# Antibody substitutions against a Corynebacterium muconolactone isomerase domain

A surface that mixes charged and nonpolar side chains poses a chemical problem: a binder must cover the greasy parts without stripping water from charges it cannot pair. One such surface, formed by helices and loops of a muconolactone isomerase domain-containing protein from Corynebacterium, was the target for an antibody Fv. All structures and binding effects described here were computed, not measured, and may be mistaken.

Target sequence: MSNPYLVIIRATTPDDMDPEVRADLLQRTRDMLPAGFYQVVGQRSVAGILETEDIDAWVAQLPLAPWAEVEVTALRQR

Starting Fv: VH: QVQLVQSGAEVKKPGSSVKVSCKASGGSTSRSFISWVRQAPGQGLEWMGGINRGFSFTNYAQKFQGRVTITADESTSTAYMELSSLRSEDTAVYYCARPQYNGLYIGFWGQGTLVTVSS VL: DIQMTQSPSSLSASVGDRVTITCRASQSVSRYLNWYQQKPGKAPKLLIYAASKLESGVPSRFSGSGSGTDFTLTISSLQPEDFATYYCQQTYSFPYTFGQGTKVEIK

Predicted complex (target, then binder):
Amino acid sequence: MSNPYLVIIRATTPDDMDPEVRADLLQRTRDMLPAGFYQVVGQRSVAGILETEDIDAWVAQLPLAPWAEVEVTALRQR
Amino acid sequence: QVQLVQSGAEVKKPGSSVKVSCKASGGSTSRSFISWVRQAPGQGLEWMGGINRGFSFTNYAQKFQGRVTITADESTSTAYMELSSLRSEDTAVYYCARPQYNGLYIGFWGQGTLVTVSS
Amino acid sequence: DIQMTQSPSSLSASVGDRVTITCRASQSVSRYLNWYQQKPGKAPKLLIYAASKLESGVPSRFSGSGSGTDFTLTISSLQPEDFATYYCQQTYSFPYTFGQGTKVEIK
Repeated sequence: MSNPYLVIIRATTPDDMDPEVRADLLQRTRDMLPAGFYQVVGQRSVAGILETEDIDAWVAQLPLAPWAEVEVTALRQR
Repeated sequence: QVQLVQSGAEVKKPGSSVKVSCKASGGSTSRSFISWVRQAPGQGLEWMGGINRGFSFTNYAQKFQGRVTITADESTSTAYMELSSLRSEDTAVYYCARPQYNGLYIGFWGQGTLVTVSS
Repeated sequence: DIQMTQSPSSLSASVGDRVTITCRASQSVSRYLNWYQQKPGKAPKLLIYAASKLESGVPSRFSGSGSGTDFTLTISSLQPEDFATYYCQQTYSFPYTFGQGTKVEIK
């Protein structure tokens, strides 16, 4: 059963990370995001709505996960 | 400069659990992912799972799903790996490991903790 | 899970020889391939990261190459201290799997 979640992903990559590695992790992570995710103004964060059957599994597959804080809030249709 | 110090060797009976600790010290200023890797005698390296220090993410290799629990205590900079329902094939050296700032590789390893499972 | 297969499983070589170890991934891991050296009774030591980048303090006789599925670790002139087992590891996707290892023995 697929459920909607508000997802905020904040990058916590260290400043001395290899820039090519950081860029690739960010791009591969963005490639997993459905349409409708937005850059949070003034932050290294993206936010959007994700529908999935297993939010924990989806988060675990994110390339950026070891270098990110991921906040998840369950939603329901109004 | 980062040091990972693990708890001492353990001898356990089949069916029991073991909890290995890994204390990080030294001058890292970044958040880091702590991995657990094991090596049975005469065998290769096997990635078990990991946790980021903020507790926002854990991942376990499917072989260990349901038997392994990885936790962390940020106040003491210590990670833990607990393996339950032990069998003789779980006899191994257990390593904690973390990447250096440059991302996707394990640059720092603990000294290893021998866990022996015997009846 | 991405399977990592090393070749050969073991080899014997003389000091000064050029040694080549290969690692093959069951699907592309891009450049996210590391090489480790492990001596008996010791924790592994990182040699090469991102397929070809040499870790600080590692002698320049070690080099790595490849991308995608086929990777190579080369020791250009084998030294007595290079007796060890070598492992590749992918860090492209979880679980971060290792190859089975290649044992290098000095004749």

Residues are numbered sequentially along each chain, with antibody positions marked heavy or light. Each step modified the template, meaning the best design so far.

## Step 1. Light F94R

Light F94, in CDR-L3, had no assignable contacts because the starting Fv lacked a reliable pose. With arginine there, the design ranked lower. Its placement was also uncertain, leaving no structural explanation.

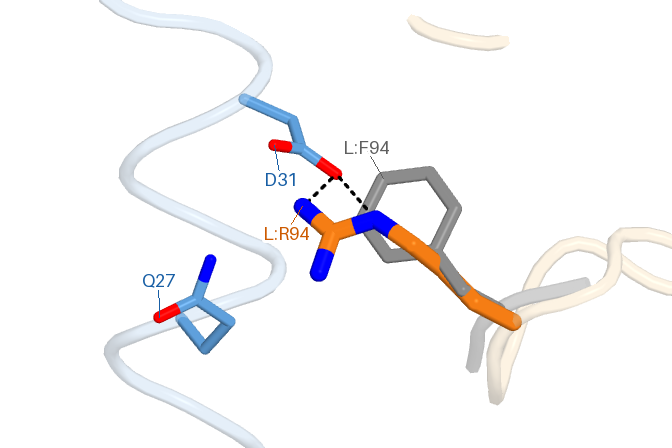
Light F94R near target Q27 and D31, with the old binder laid onto the new pose (old side chain gray, new orange, target residues blue). In every panel, a dashed line is a polar contact in that particular model; the text counts only contacts that most of the models share.

## Step 2. Heavy R31K

This substitution exchanged one positive residue for another in CDR-H1, where the arginine's partners were unknown. The ranking hardly moved, and the binding mode remained unresolved.

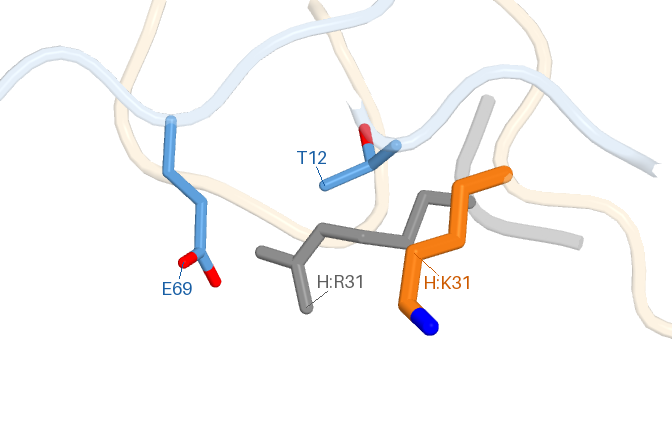
Heavy R31K with target T12 and E69.

## Step 3. Heavy P99I

Heavy P99, at the base of CDR-H3, likewise had no defined partners. The isoleucine variant ranked far higher and became the template. A credible pose emerged, although heavy I99 only grazed target W67. So slight a contact hardly explains the gain; removing proline's backbone constraint may have let the loop settle against the target.

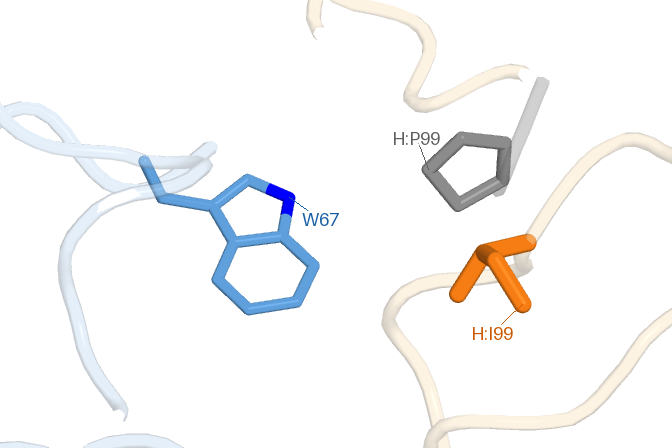
Heavy P99I with target W67.

## Step 4. Heavy F55M + light E55Q

Heavy F55, in CDR-H2, rested against target T12, A68 and E69, while light E55, in CDR-L2, made no lasting contact. The pair was predicted to bind about as well as the template and was not kept. Methionine covered the same residues and glutamine stayed uninvolved, suggesting that heavy 55 did not need an aromatic ring.

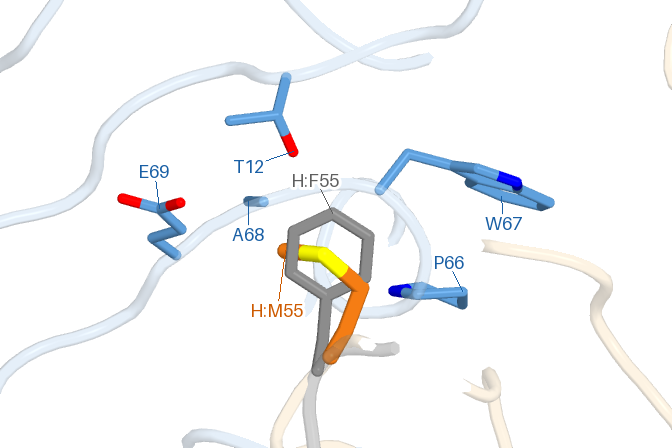
Heavy F55M with target T12, P66, W67, A68 and E69.

## Step 5. Heavy F33L + light Y32R

Heavy F33, in CDR-H1, lay against target P66, and light Y32, in CDR-L1, both touched and hydrogen-bonded to target D24. Replacing them gave a design expected to be a far weaker binder, with no dependable pose. Either ring may have supplied an important flat packing surface, but their contributions could not be separated.

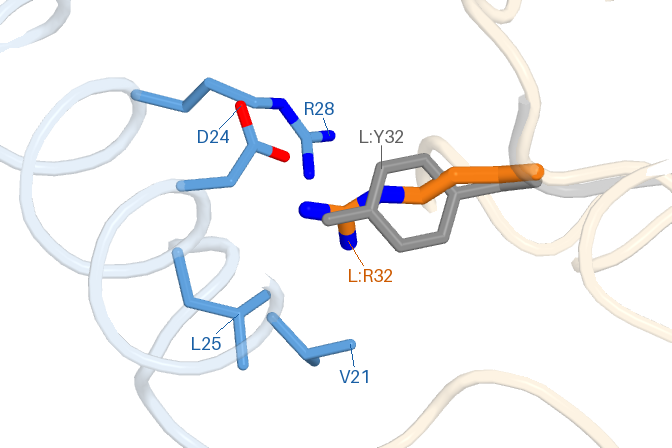
Light Y32R laid onto the earlier pose, with target V21, D24, L25 and R28.

## Step 6. Heavy L104K

In CDR-H3, heavy L104 nestled against target V21 and W67. Lysine ranked far lower, and the complex could no longer be placed with confidence. Burying a charge against these nonpolar side chains was probably too costly.

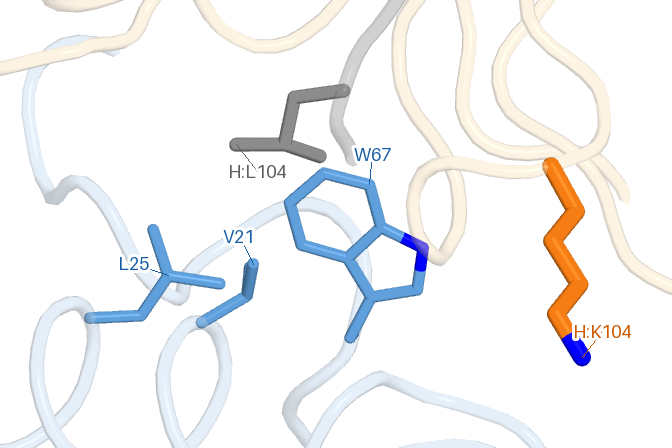
Heavy L104K laid onto the earlier pose, with target V21, L25 and W67.

## Step 7. Heavy F55V

Valine replaced the ring that covered target T12, A68 and E69. This design was predicted to bind more tightly and was carried forward. Heavy V55 retained A68 and E69 but released T12, and heavy N52 stopped packing against target P66. These losses do not explain the improvement, though a compact nonpolar group may have fitted more easily than phenylalanine or methionine.

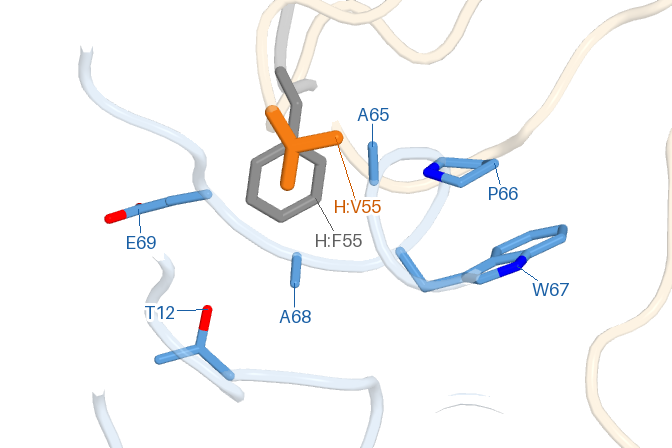
Heavy F55V with target T12, A65, P66, W67, A68 and E69.

## Step 8. Heavy V55Q

The new valine, in contact with target A68 and E69, was changed to glutamine. Predicted binding weakened. Heavy Q55 found no stable partner, and a new backbone hydrogen bond between heavy Y101 and target D18 did not compensate. The polar amide presumably favored water over this patch.

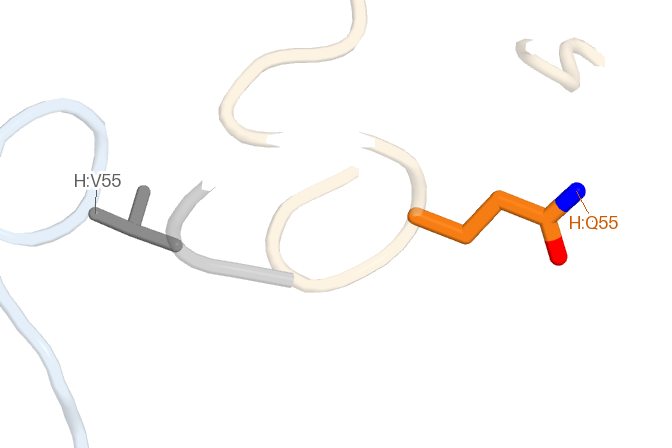
Heavy V55Q, with the old binder laid onto the new pose and no target residue close enough to draw.

## Step 9. Heavy I99W

In the current template, heavy I99 packed against target W67. Tryptophan in its place ranked lower. The contact disappeared, suggesting that the indole was too bulky to use the space isoleucine had occupied.

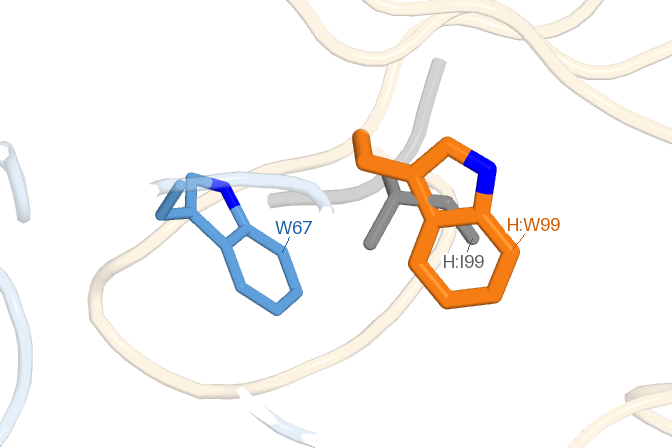
Heavy I99W with target W67.

## Step 10. Heavy Y101N + light Y32R

Heavy Y101, in CDR-H3, covered target P14, M17 and W67; light Y32 lay against target V21 and D24, hydrogen-bonding to the latter. The double variant was predicted to bind worse. Asparagine kept P14 and hydrogen-bonded to W67 but lost M17, while arginine engaged nothing consistently, despite the nearby acid. Heavy V55 also traded target E69 for P66. Reduced nonpolar packing at either substituted position could account for the decline.

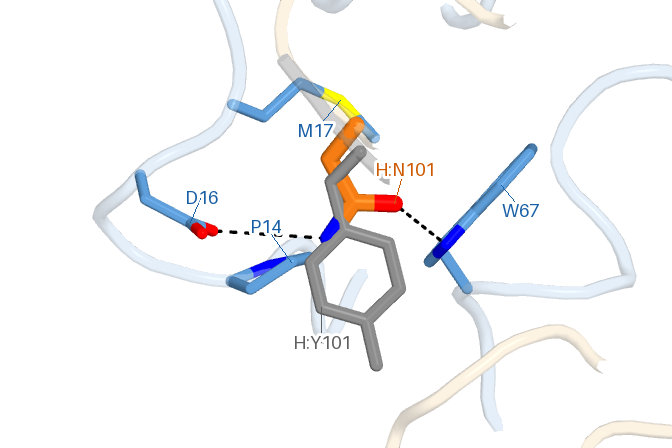
Heavy Y101N with target P14, D16, M17 and W67.

## Step 11. Heavy N102Y

Heavy N102, in CDR-H3, only brushed target D16 and D18. The tyrosine variant was expected to be a weaker binder, even though its ring met D18 and heavy V55 gained target P66. Covering a carboxylate with an aromatic ring may have cost more in hydration than it returned in packing.

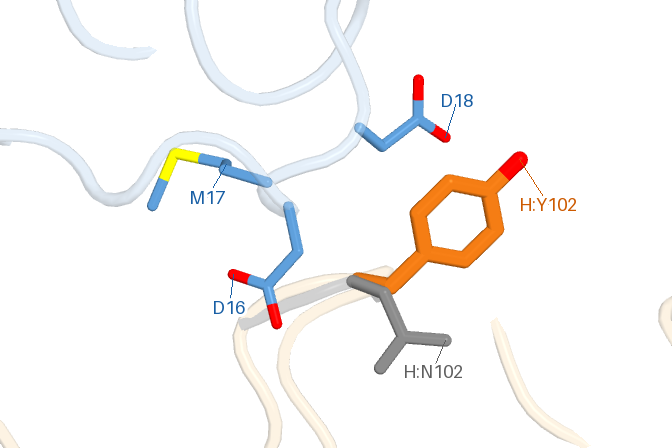
Heavy N102Y with target D16, M17 and D18.

## Step 12. Heavy F57Y + heavy Y101L

Heavy F57, in CDR-H2, sat against target A60, A65 and P66, and heavy Y101 against target P14, M17 and W67. Together the substitutions ranked higher, giving a new template. Heavy Y57 preserved the packing and added a hydrogen bond to the A60 backbone, while heavy N59 lost its own bond to that backbone. Heavy L101 kept the tyrosine's partners, reached target D16 and formed a backbone-to-backbone hydrogen bond with target D18, whose salt bridge to light K53 disappeared. The added hydroxyl, a closer fit of the smaller leucine, or both may have helped.

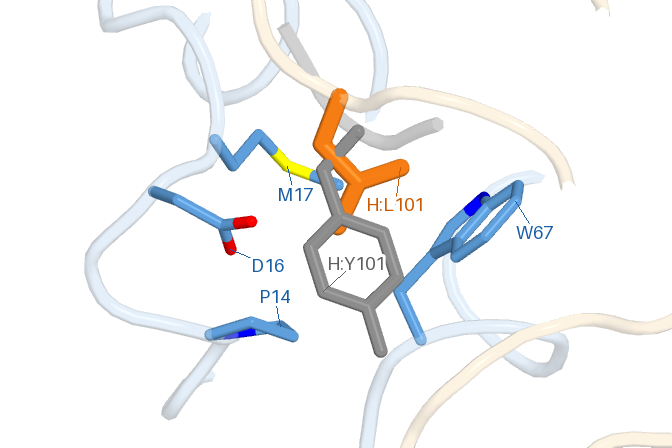
Heavy Y101L with target P14, D16, M17 and W67.

## Step 13. Light R31Y

Light R31, in CDR-L1, formed a salt bridge with target E20. Tyrosine left predicted binding essentially unchanged and was not adopted. It made no persistent contact, so the ion pair apparently contributed little, as is common for exposed charges.

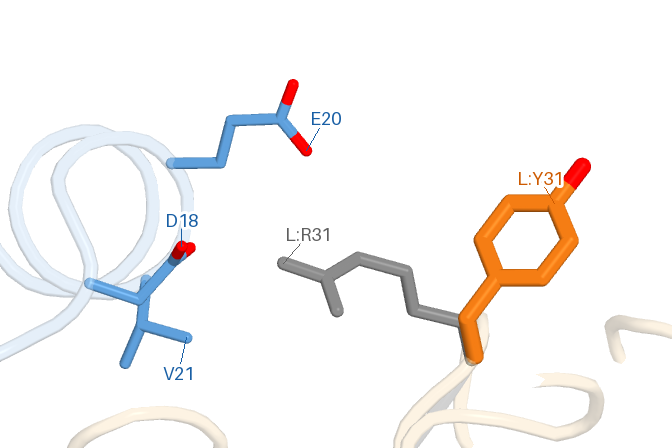
Light R31Y with target D18, E20 and V21.

## Step 14. Heavy N102K + light Y92F

Heavy N102 skimmed target D16 and D18, while light Y92, in CDR-L3, packed against target R28 and hydrogen-bonded to it through both backbone and hydroxyl. The variant ranked level with the template, which stayed in place. Lysine remained at the fringe of the acids, and phenylalanine kept the packing and backbone bond. The hydroxyl therefore seemed dispensable.

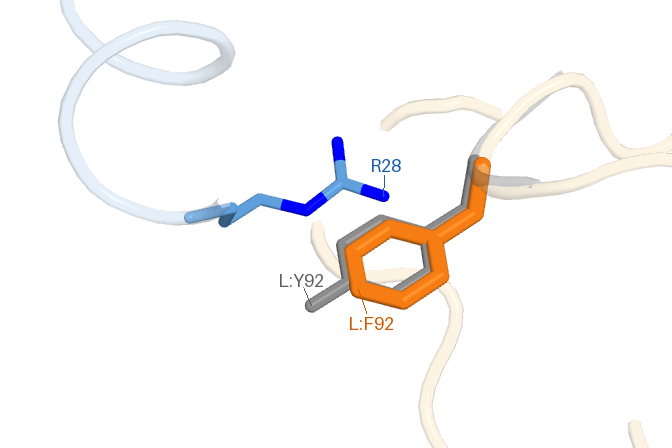
Light Y92F with target R28.

## Step 15. Heavy I99L + light Y92F

The same substitution facing target R28 was combined with leucine in place of heavy I99, which touched target W67. Predicted affinity was similar, and neither was retained. Light F92 again lost only the hydroxyl bond. Leucine maintained contact with W67, although heavy F33 no longer reached it, suggesting that either aliphatic isomer could serve.

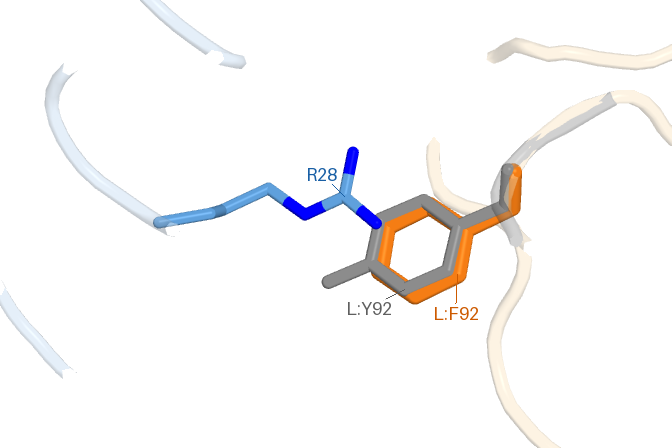
Light Y92F, made alongside heavy I99L, with target R28.

## Step 16. Light R31Y + light Y32H

Light R31 paired with target E20, and light Y32 covered target V21 and D24 while hydrogen-bonding to D24. This variant was predicted to bind far more weakly. Histidine kept the hydrogen bond but not the packing, and the salt bridge vanished. Heavy F33 lost target W67, while heavy N59 regained the target A60 backbone. Because light R31Y alone had been neutral, the result implicated light Y32H, alone or in combination, probably through the lost packing.

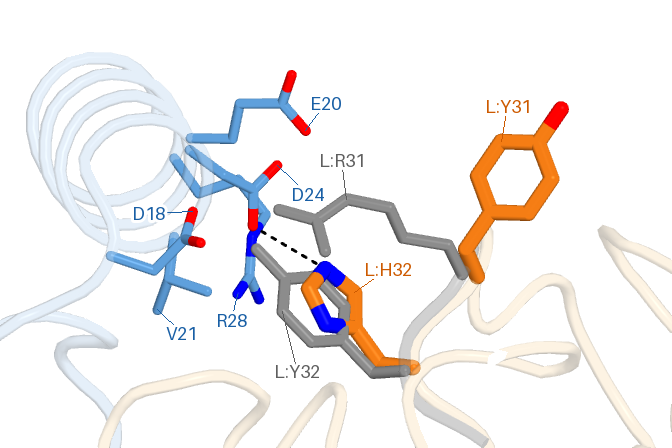
Light Y32H + light R31Y with target D18, E20, V21, D24 and R28.

## What the target asks of a binder

The best design came from step 12 and carried heavy F55V + F57Y + P99I + Y101L, with the light chain unchanged. It ranked far higher than the start and had a confidently predicted interface.

Final Fv: VH: QVQLVQSGAEVKKPGSSVKVSCKASGGSTSRSFISWVRQAPGQGLEWMGGINRGVSYTNYAQKFQGRVTITADESTSTAYMELSSLRSEDTAVYYCARIQLNGLYIGFWGQGTLVTVSS VL: DIQMTQSPSSLSASVGDRVTITCRASQSVSRYLNWYQQKPGKAPKLLIYAASKLESGVPSRFSGSGSGTDFTLTISSLQPEDFATYYCQQTYSFPYTFGQGTKVEIK

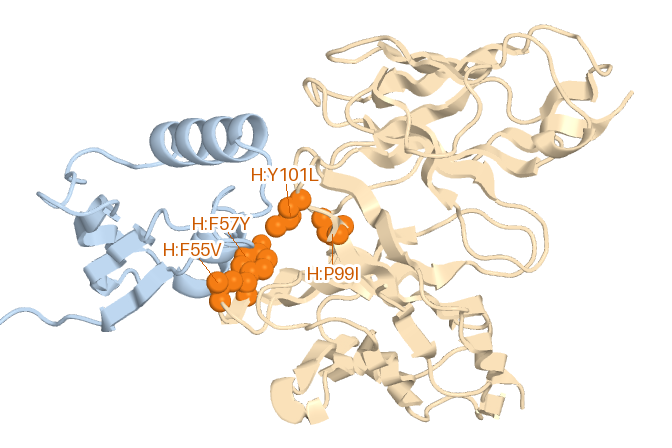
The final complex, with the target pale blue, the binder pale orange and side chains differing from the start as orange spheres.

The predictions favored nonpolar coverage of target W67 and its neighbors: isoleucine or leucine at heavy 99, leucine at heavy 104 and a compact valine at heavy 55. Leucine at heavy 101 and tyrosine at heavy 57, supported only as a pair, combined packing with hydrogen bonds to the target backbone. Heavy F33 and light F94 met target P66, while heavy R31 and heavy N52 bonded to the backbone of target T12 and P66, respectively. Along the target helix, the models favored tyrosine at light 32 against V21 and D24, though it was never changed alone, and accepted either tyrosine or phenylalanine at light 92 against R28.

The predictions disfavored proline or tryptophan at heavy 99, lysine at heavy 104, glutamine at heavy 55, tyrosine at heavy 102 and, on the unposed starting design, arginine at light 94. Despite the site's many acids, well-fitted packing appeared to matter more than adding positive charge.